Interviewer: The surface this nanobody covers is a helical face and a neighbouring strand of RelE, a toxin from Bacteroidales.

The target sequence is: MGRFKEDTACCPTLGMSLLLSAKSNTVKIRGAEILNDCCERHADVRTALIKWIQFVSRASWKNHSELKRDFPSADYVGGDRYVFNIRGNRYRLICVAVFFAGRLDIRFIGTHAEYDKINAQTI

The starting nanobody is: QVKLQESGGGLVQPGESLTLSCAVSVRGSSILSAGWYRQAPGKQREMVASIIFYTATEYLDSVKGRFTVSRDNTKNTVKLQMNSLKPEDTAIYYCNAMIIEDGYVDEYWGQGTQVTVSS

The two are predicted to dock like this:
């Protein structure tokens, strides 16, 4: 038995309502401060990373299939870890996905060469 | 609690200037991006200017060379200097920020400030 709810939208426009409701059901990104060093060293990644953050912050992934629908090139590498390609294949971004909690934990960002030197399954 | 406070809107004549300011109530350097969007009657909201990861800037093509976004290093304030204003710049201007709070990224919006450029 569900209770009747008053309007849950808190904005006069549909666009504002959608932005506010995204906060209640959307992916929570943890660890974004890890991105700072890469952005200081590589100016060309900054816009791509903020666009990635914006997109993910508005997404609502319940499982692997929904993540892969939005990011077909992302690779699952075990240990709940996904590798995203940023700026084409120039940068690799590793996150732990906790679908039950609606959370994505950033663990690593680096160039292709830097990625080859770390263990994606444990970082 | 994060709050965005906008100021500086108003009524001006074409060719005049305005400075919009957005105070972002957070500690230190936790702001990932901050900037300005605008919405004119009957149009969709559009990005006008943004500062990304401290210093990178992006602008809507129609405002390049006239508008400048900047960040006050000491006050967590984001400003939009609007020069050579035109009637087509008439809109509600919204501050937007993406901020790390307690380890998590969140997006915040101001309530908007009206800019009217009338001939």
């Amino acid at each position: 038995m569900g209770r009747f709810k008053e309007d849950t939208a808190c904005c006069p426009t549909l666009g504002m309502s959608l932005l506010l409701s995204a906060k209640s059901n959307t992916v929570k990104i943890r660890g974004a401060e890890i991105l700072n060093d890469c952005c200081e060293r590589h100016a060309d990644v900054r816009t791509a990373l903020i666009k990635w953050i914006q997109f993910v912050s508005r997404a609502s992934w319940k499982n692997h299939s929904e993540l892969k629908r939005d990011f077909p090139s992302a690779d699952y590498v075990g240990g709940d870890r996904y590798v995203f390609n940023i700026r084409g294949n120039r940068y690799r971004l590793i996150c732990v996905a906790v679908f039950f909690a609606g959370r994505l934990d950033i663990r690593f960002i680096g160039t292709h060469a830097e990625y080859d030197k770390i263990n994606a399954q444990t970082i | 609690q994060v709050k965005l406070q906008e100021s500086g809107g108003g009524l001006v004549q074409p060719g005049e200037s305005l400075t919009l300011s957005c105070a972002v109530s957070v500690r230190g350097s936790s702001i990932l991006s901050a900037g300005w969007y605008r919405q004119a009657p009957g149009k969709q909201r559009e990005m006008v200017a943004s500062i990304i990861f401290y210093t990178a800037t992006e602008y809507l093509d129609s405002v390049k060379g006239r508008f400048t976004v900047s960040r006050d290093n000491t006050k967590n304030t984001v400003k939009l200097q609007m020069n050579s204003l035109k009637p087509e710049d008439t809109a509600i201007y919204y501050c937007n920020a993406m901020i790390i709070e307690d380890g998590y990224v969140d997006e915040y919006w101001g309530q908007g400030t009206q800019v009217t450029v009338s001939s």

How do they meet?

Designer: The binder's CDR1 and CDR2 loops sit around target Ile50, while CDR3 pairs its backbone with target Ile29 and Gly31. Numbering is sequential along each chain, not by an antibody scheme. All structures and outcomes here are computed predictions, not measurements.

Interviewer: What happens to binding when the nanobody carries E58Y/M98K/D102G/Y104F?

Designer: Binder Glu58 hydrogen-bonds to target Thr47, and binder Met98 rests on target Ile53 and Gln54. Binder Asp102 has no steady partner, while binder Tyr104 covers target Lys28, Arg30 and Arg103. Predicted binding deteriorates sharply. In a different pose, Tyr58 grazes target Arg46, Phe104 meets target Arg58, and Lys98 and Gly102 hold nothing. Lysine may suit this basic surface poorly, though no swap is isolated.

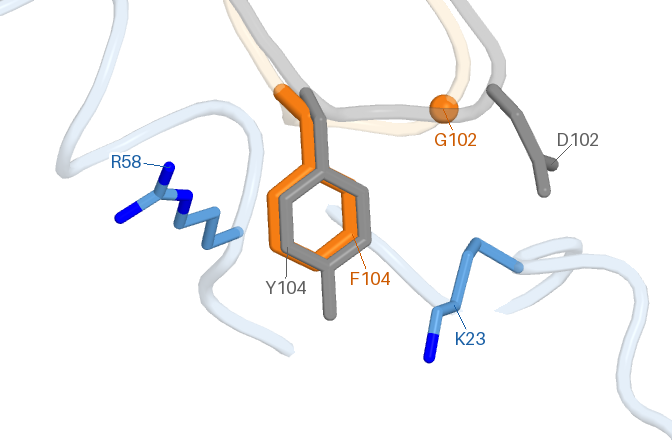
Y104F and D102G, with the old binder overlaid on the new pose, old side chains gray, new ones orange, and target Lys23 and Arg58 blue. In every panel, a dashed line is a polar contact in that particular model; the discussion ignores those that don't recur across predictions.

Interviewer: Is D102N a gain-of-affinity swap?

Designer: Binder Asp102, in CDR3, has no lasting target contact. No, predicted affinity is about unchanged. Asparagine finds no partner either, so this charge seems unimportant. The starting design remains the running best.

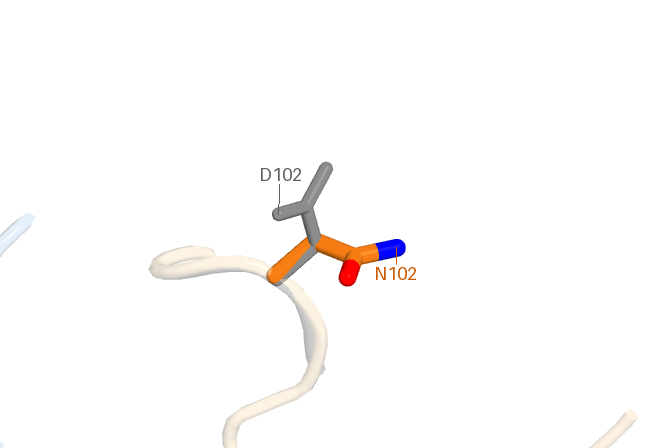
D102N, with no target residue near enough to draw.

Interviewer: What happens to affinity when A56H/Y104D/D106Q is introduced?

Designer: Binder Ala56 leans on target Arg46, Tyr104 covers the target's basic patch, and binder Asp106 brushes target Lys23. Computed affinity falls steeply. Asp104 makes a salt bridge to target Arg30, but His56 only skims target Thr47 and Gln106 is unengaged. The pose shifts, costing CDR1 and CDR2 some packing. A charge pair perhaps cannot replace a broad ring.

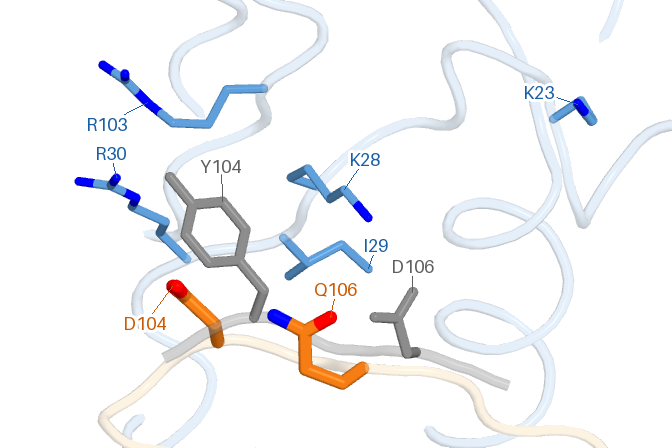
Y104D and D106Q, with target Lys23, Lys28, Ile29, Arg30 and Arg103.

Interviewer: How does binding respond to S33Y/I100R/G103W?

Designer: Binder Ser33 touches target Ile50, binder Ile100 lies against target Ala32 and Glu33, and binder Gly103 shares a backbone hydrogen bond with target Gly31. Binding is expected to deteriorate greatly. No reliable pose emerges, so new contacts are unknown. All three side chains grow, which may crowd the interface.

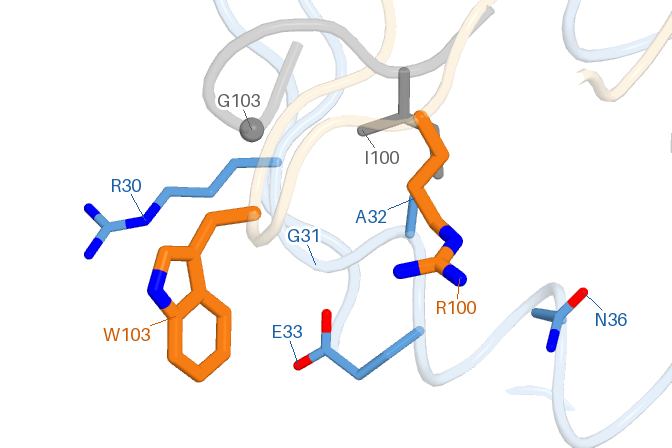
G103W and I100R, with target Arg30 through Glu33 and Asn36.

Interviewer: Does D106Y gain affinity?

Designer: Binder Asp106, in CDR3, only just reaches target Lys23. Yes, predicted affinity improves, making this the running best. Tyr106 has no steady target contact, although binder Leu32 now meets target Ile50. The contacts don't clearly explain the gain.

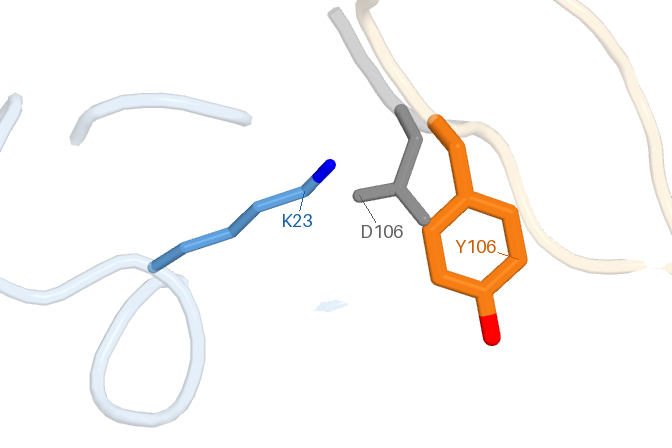
D106Y, with target Lys23.

Interviewer: What happens to affinity when I52M/F53W/Y104E is added?

Designer: In CDR2, Ile52 touches target Arg46 and Ile50, and Phe53 nestles among those two and target Leu35, Cys39 and Leu49. Binder Tyr104 spans the basic patch. Modelled affinity falls. Met52 meets target Thr47 and Ile50, Trp53 keeps only target Cys39 and Ile50, and Glu104 only target Arg30. The lost packing may outweigh new backbone hydrogen bonds from binder Gly103.

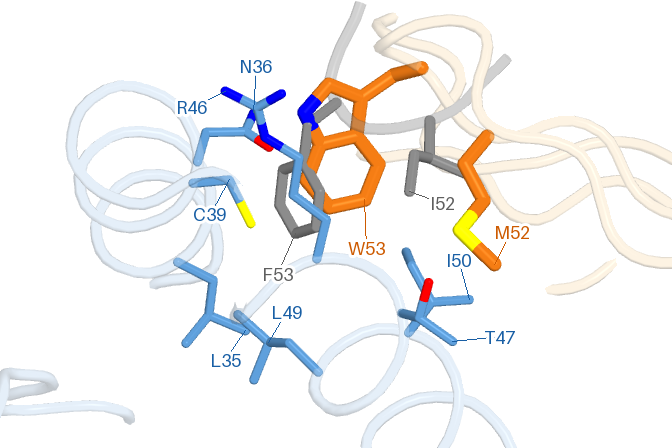
F53W and I52M, with target residues including Leu35, Cys39, Arg46 and Ile50.

Interviewer: What happens to binding with M98F/I100L/G103S?

Designer: These CDR3 residues contact the target at Ile53 and Gln54, at Ala32 and Glu33, and at Gly31, respectively. Predicted binding improves, and all three swaps carry forward. The pose shifts, Phe98 lies against target Gln54 and Arg58, and Leu100 additionally reaches target Asn36. Ser103 bonds to the backbone of target Gly31 and Ala32 and hydrogen-bonds to target Glu33. A small hydroxyl and reshaped packing plausibly help together, despite some contacts lost elsewhere.

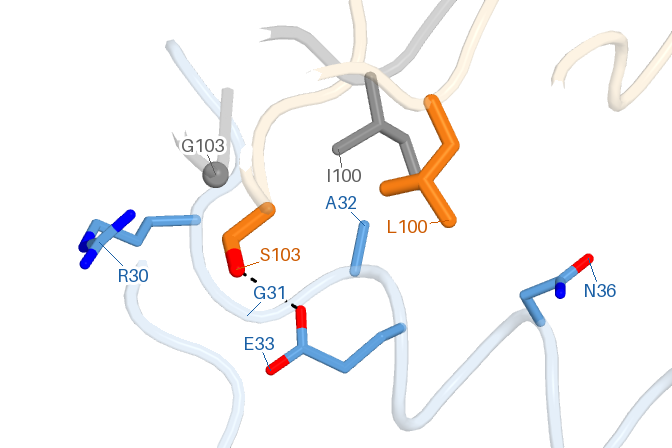
G103S and I100L, with target Arg30 through Glu33 and Asn36.

Interviewer: Is A34V a gain-of-affinity swap?

Designer: Binder Ala34, in CDR1, doesn't engage the target. No, computed affinity is essentially unchanged, so alanine stays. Valine makes no steady contact either, which may explain why it matters little even as neighbouring contacts rearrange.

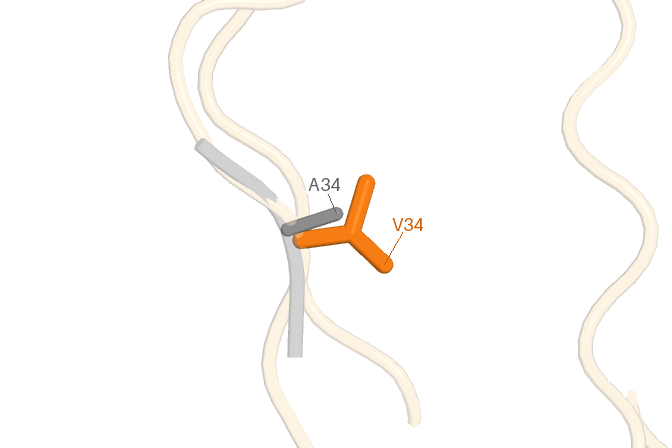
A34V, with no target residue within drawing distance.

Interviewer: Where does affinity go with S30T/S33V/A56D/Y104W?

Designer: Binder Ser30 has no stable partner, and binder Ser33 now hydrogen-bonds to target Gln54. Binder Ala56 grazes target Thr47, and Tyr104 still covers the basic patch. Predicted affinity rises, giving a new running best. Thr30 brushes target Asn36, Val33 sits against target Ile50 and Gln54, and Asp56 hydrogen-bonds to target Thr47. Trp104 keeps the patch and adds target Ile29. Its larger ring probably suits the long lysine and arginine side chains, but the credit can't be divided.

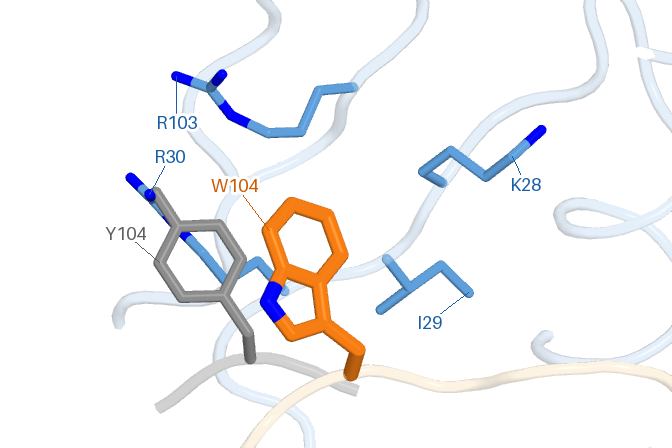
Y104W, with target Lys28, Ile29, Arg30 and Arg103.

Interviewer: What happens to binding when that design carries F98L/L100F/S103G/Y106W?

Designer: Binder Phe98 touches target Gln54, Ser57 and Arg58. Binder Leu100 and Ser103 hold the area around target Glu33, and binder Tyr106 is unengaged. Binding is predicted to deteriorate. In a shifted pose, Leu98 meets target Ile53 and Gln54, Phe100 keeps leucine's partners, and Trp106 reaches target Lys28. Gly103 retains the backbone bonds but loses target Glu33. That loss, or losing the ring at binder position 98, may be responsible.

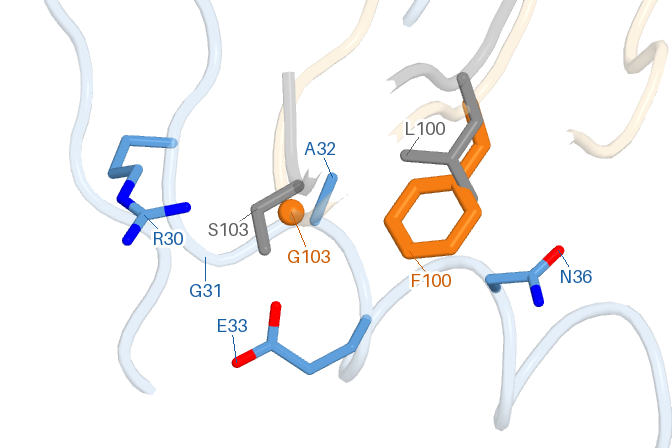
S103G and L100F, with target Arg30 through Glu33 and Asn36.

Interviewer: Does F53L/D56P/F98R/S103A bring a gain in affinity?

Designer: Binder Phe53 rests on target Cys39 and Ile50, and Phe98 lies along the target helix near Arg58. Binder Asp56 and Ser103 hydrogen-bond to target Thr47 and Glu33, respectively. No, it greatly reduces predicted affinity. The binder can't be placed with confidence. Removing two rings and two hydrogen-bonding side chains, while adding positive charge near target Arg58, could account for that.

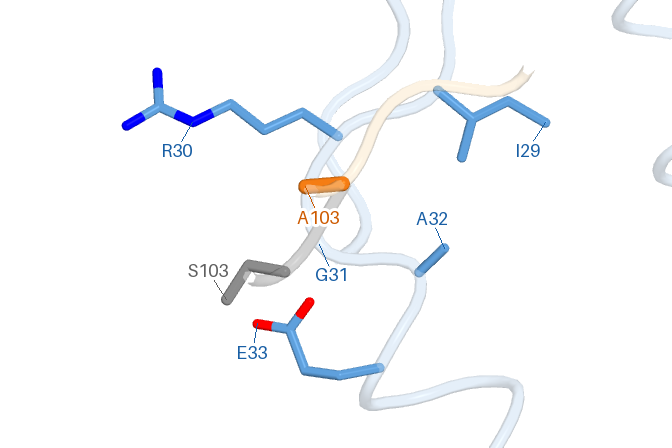
S103A, with target Ile29 through Glu33.

Interviewer: What happens to affinity when Y108F is introduced?

Designer: Binder Tyr108 ends CDR3 without a steady target contact. Modelled affinity holds steady, and the swap isn't kept. Phenylalanine is equally unengaged, suggesting the hydroxyl contributes little.

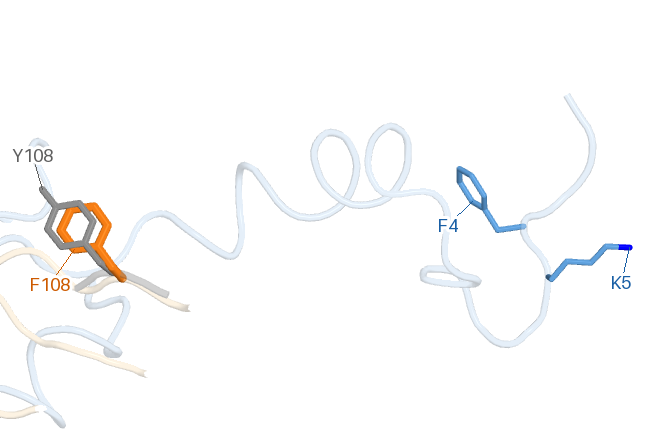
Y108F, with target Phe4 and Lys5.

Interviewer: How does binding fare with L32A/N96S/F98S/Y106W?

Designer: Binder Leu32 leans on target Asn36, and binder Asn96 skims target Arg58. Phe98 covers target Gln54, Ser57 and Arg58, while Tyr106 has no partner. Predicted binding deteriorates severely. The pose shifts, Ala32 just reaches target Ile50, and the other new residues make no lasting contact. Shrinking two hydrophobic side chains likely removes useful packing.

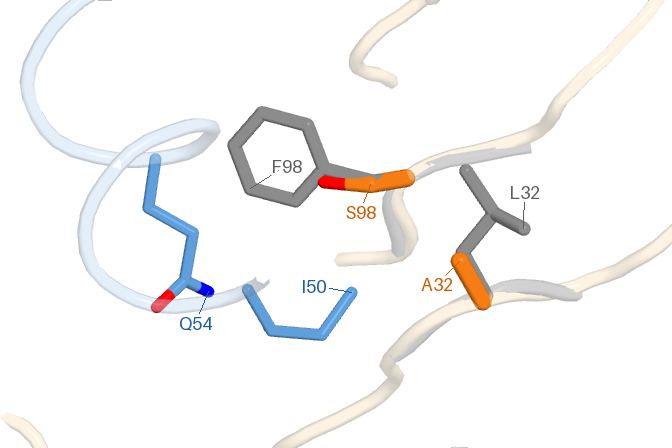
F98S and L32A, with the old binder overlaid on the new pose, and target Ile50 and Gln54.

Interviewer: Is I52K/N96I/Y108H a gain for affinity?

Designer: Binder Ile52 sits on target Thr47 and Ile50, Asn96 brushes target Arg58, and binder Tyr108 is unengaged. No, computed affinity drops sharply. Lys52 keeps only target Ile50, and the other two hold nothing. As the pose shifts, binder Val33, Asp56 and Phe98 each lose a contact. A charge beside hydrophobic target Ile50 is a plausible cause.

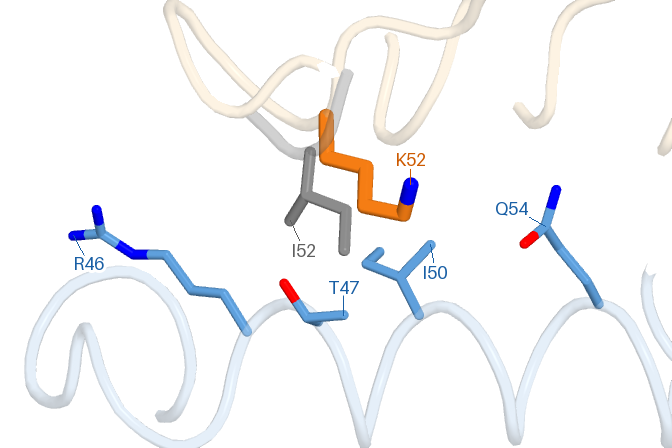
I52K, with target Arg46, Thr47, Ile50 and Gln54.

Interviewer: What happens to affinity with D56G/N96Y/S103G/V105L?

Designer: Binder Asp56 bonds to target Thr47, Asn96 grazes target Arg58, and Ser103 bonds to target Gly31, Ala32 and Glu33. Binder Val105 pairs backbones with target Ile29 and touches target Ile29 and Ile53. Predicted affinity falls. In a shifted pose, Tyr96 gains a hydrogen bond to target Gln54, but Gly56 loses target Thr47, Gly103 keeps only target Gly31, and Leu105 loses target Ile53. The glycines may loosen their loops as well as costing bonds.

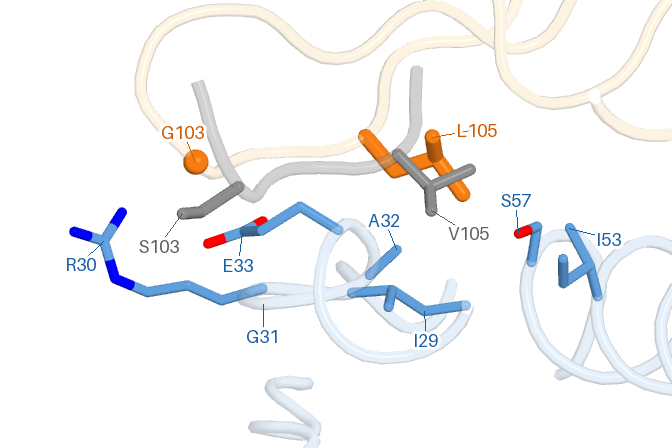
S103G and V105L, with target Ile29 through Glu33, Ile53 and Ser57.

Interviewer: Which design is best overall?

Designer: The one carrying S30T/S33V/A56D/M98F/I100L/G103S/Y104W/D106Y. It is predicted to bind far better than the start, with a confidently modelled interface.

Its sequence is: QVKLQESGGGLVQPGESLTLSCAVSVRGSTILVAGWYRQAPGKQREMVASIIFYTDTEYLDSVKGRFTVSRDNTKNTVKLQMNSLKPEDTAIYYCNAFILEDSWVYEYWGQGTQVTVSS

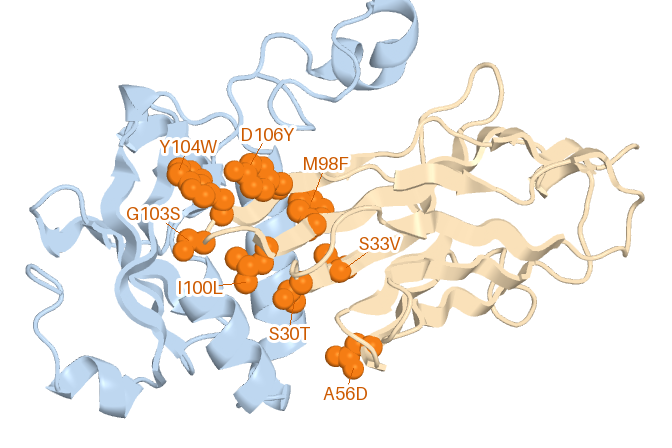
The final complex, with the target pale blue, the binder pale orange, and side chains that differ from the start as orange spheres.

Interviewer: What does this target want from a binder?

Designer: The predictions favor a CDR3 that pairs with the target backbone through binder Ser103 and Val105, with the serine also bonding to target Glu33. They favor tryptophan at binder position 104 over the basic patch, phenylalanine at 98 against the helix, and leucines at 32 and 100 beside target Asn36. Hydrophobic binder Val33, Ile52 and Phe53 surround target Ile50. Acidic binder Asp56, Glu58 and Glu107 meet target Thr47, Lys51 and Arg58, respectively. Tyrosine at binder position 106 helps for unclear reasons.

They disfavor designs with positive charge at binder positions 52 or 98, acids at 104, great bulk at 103, or smaller replacements for the contacting rings. Those swaps all come in groups, so each warning is an inference.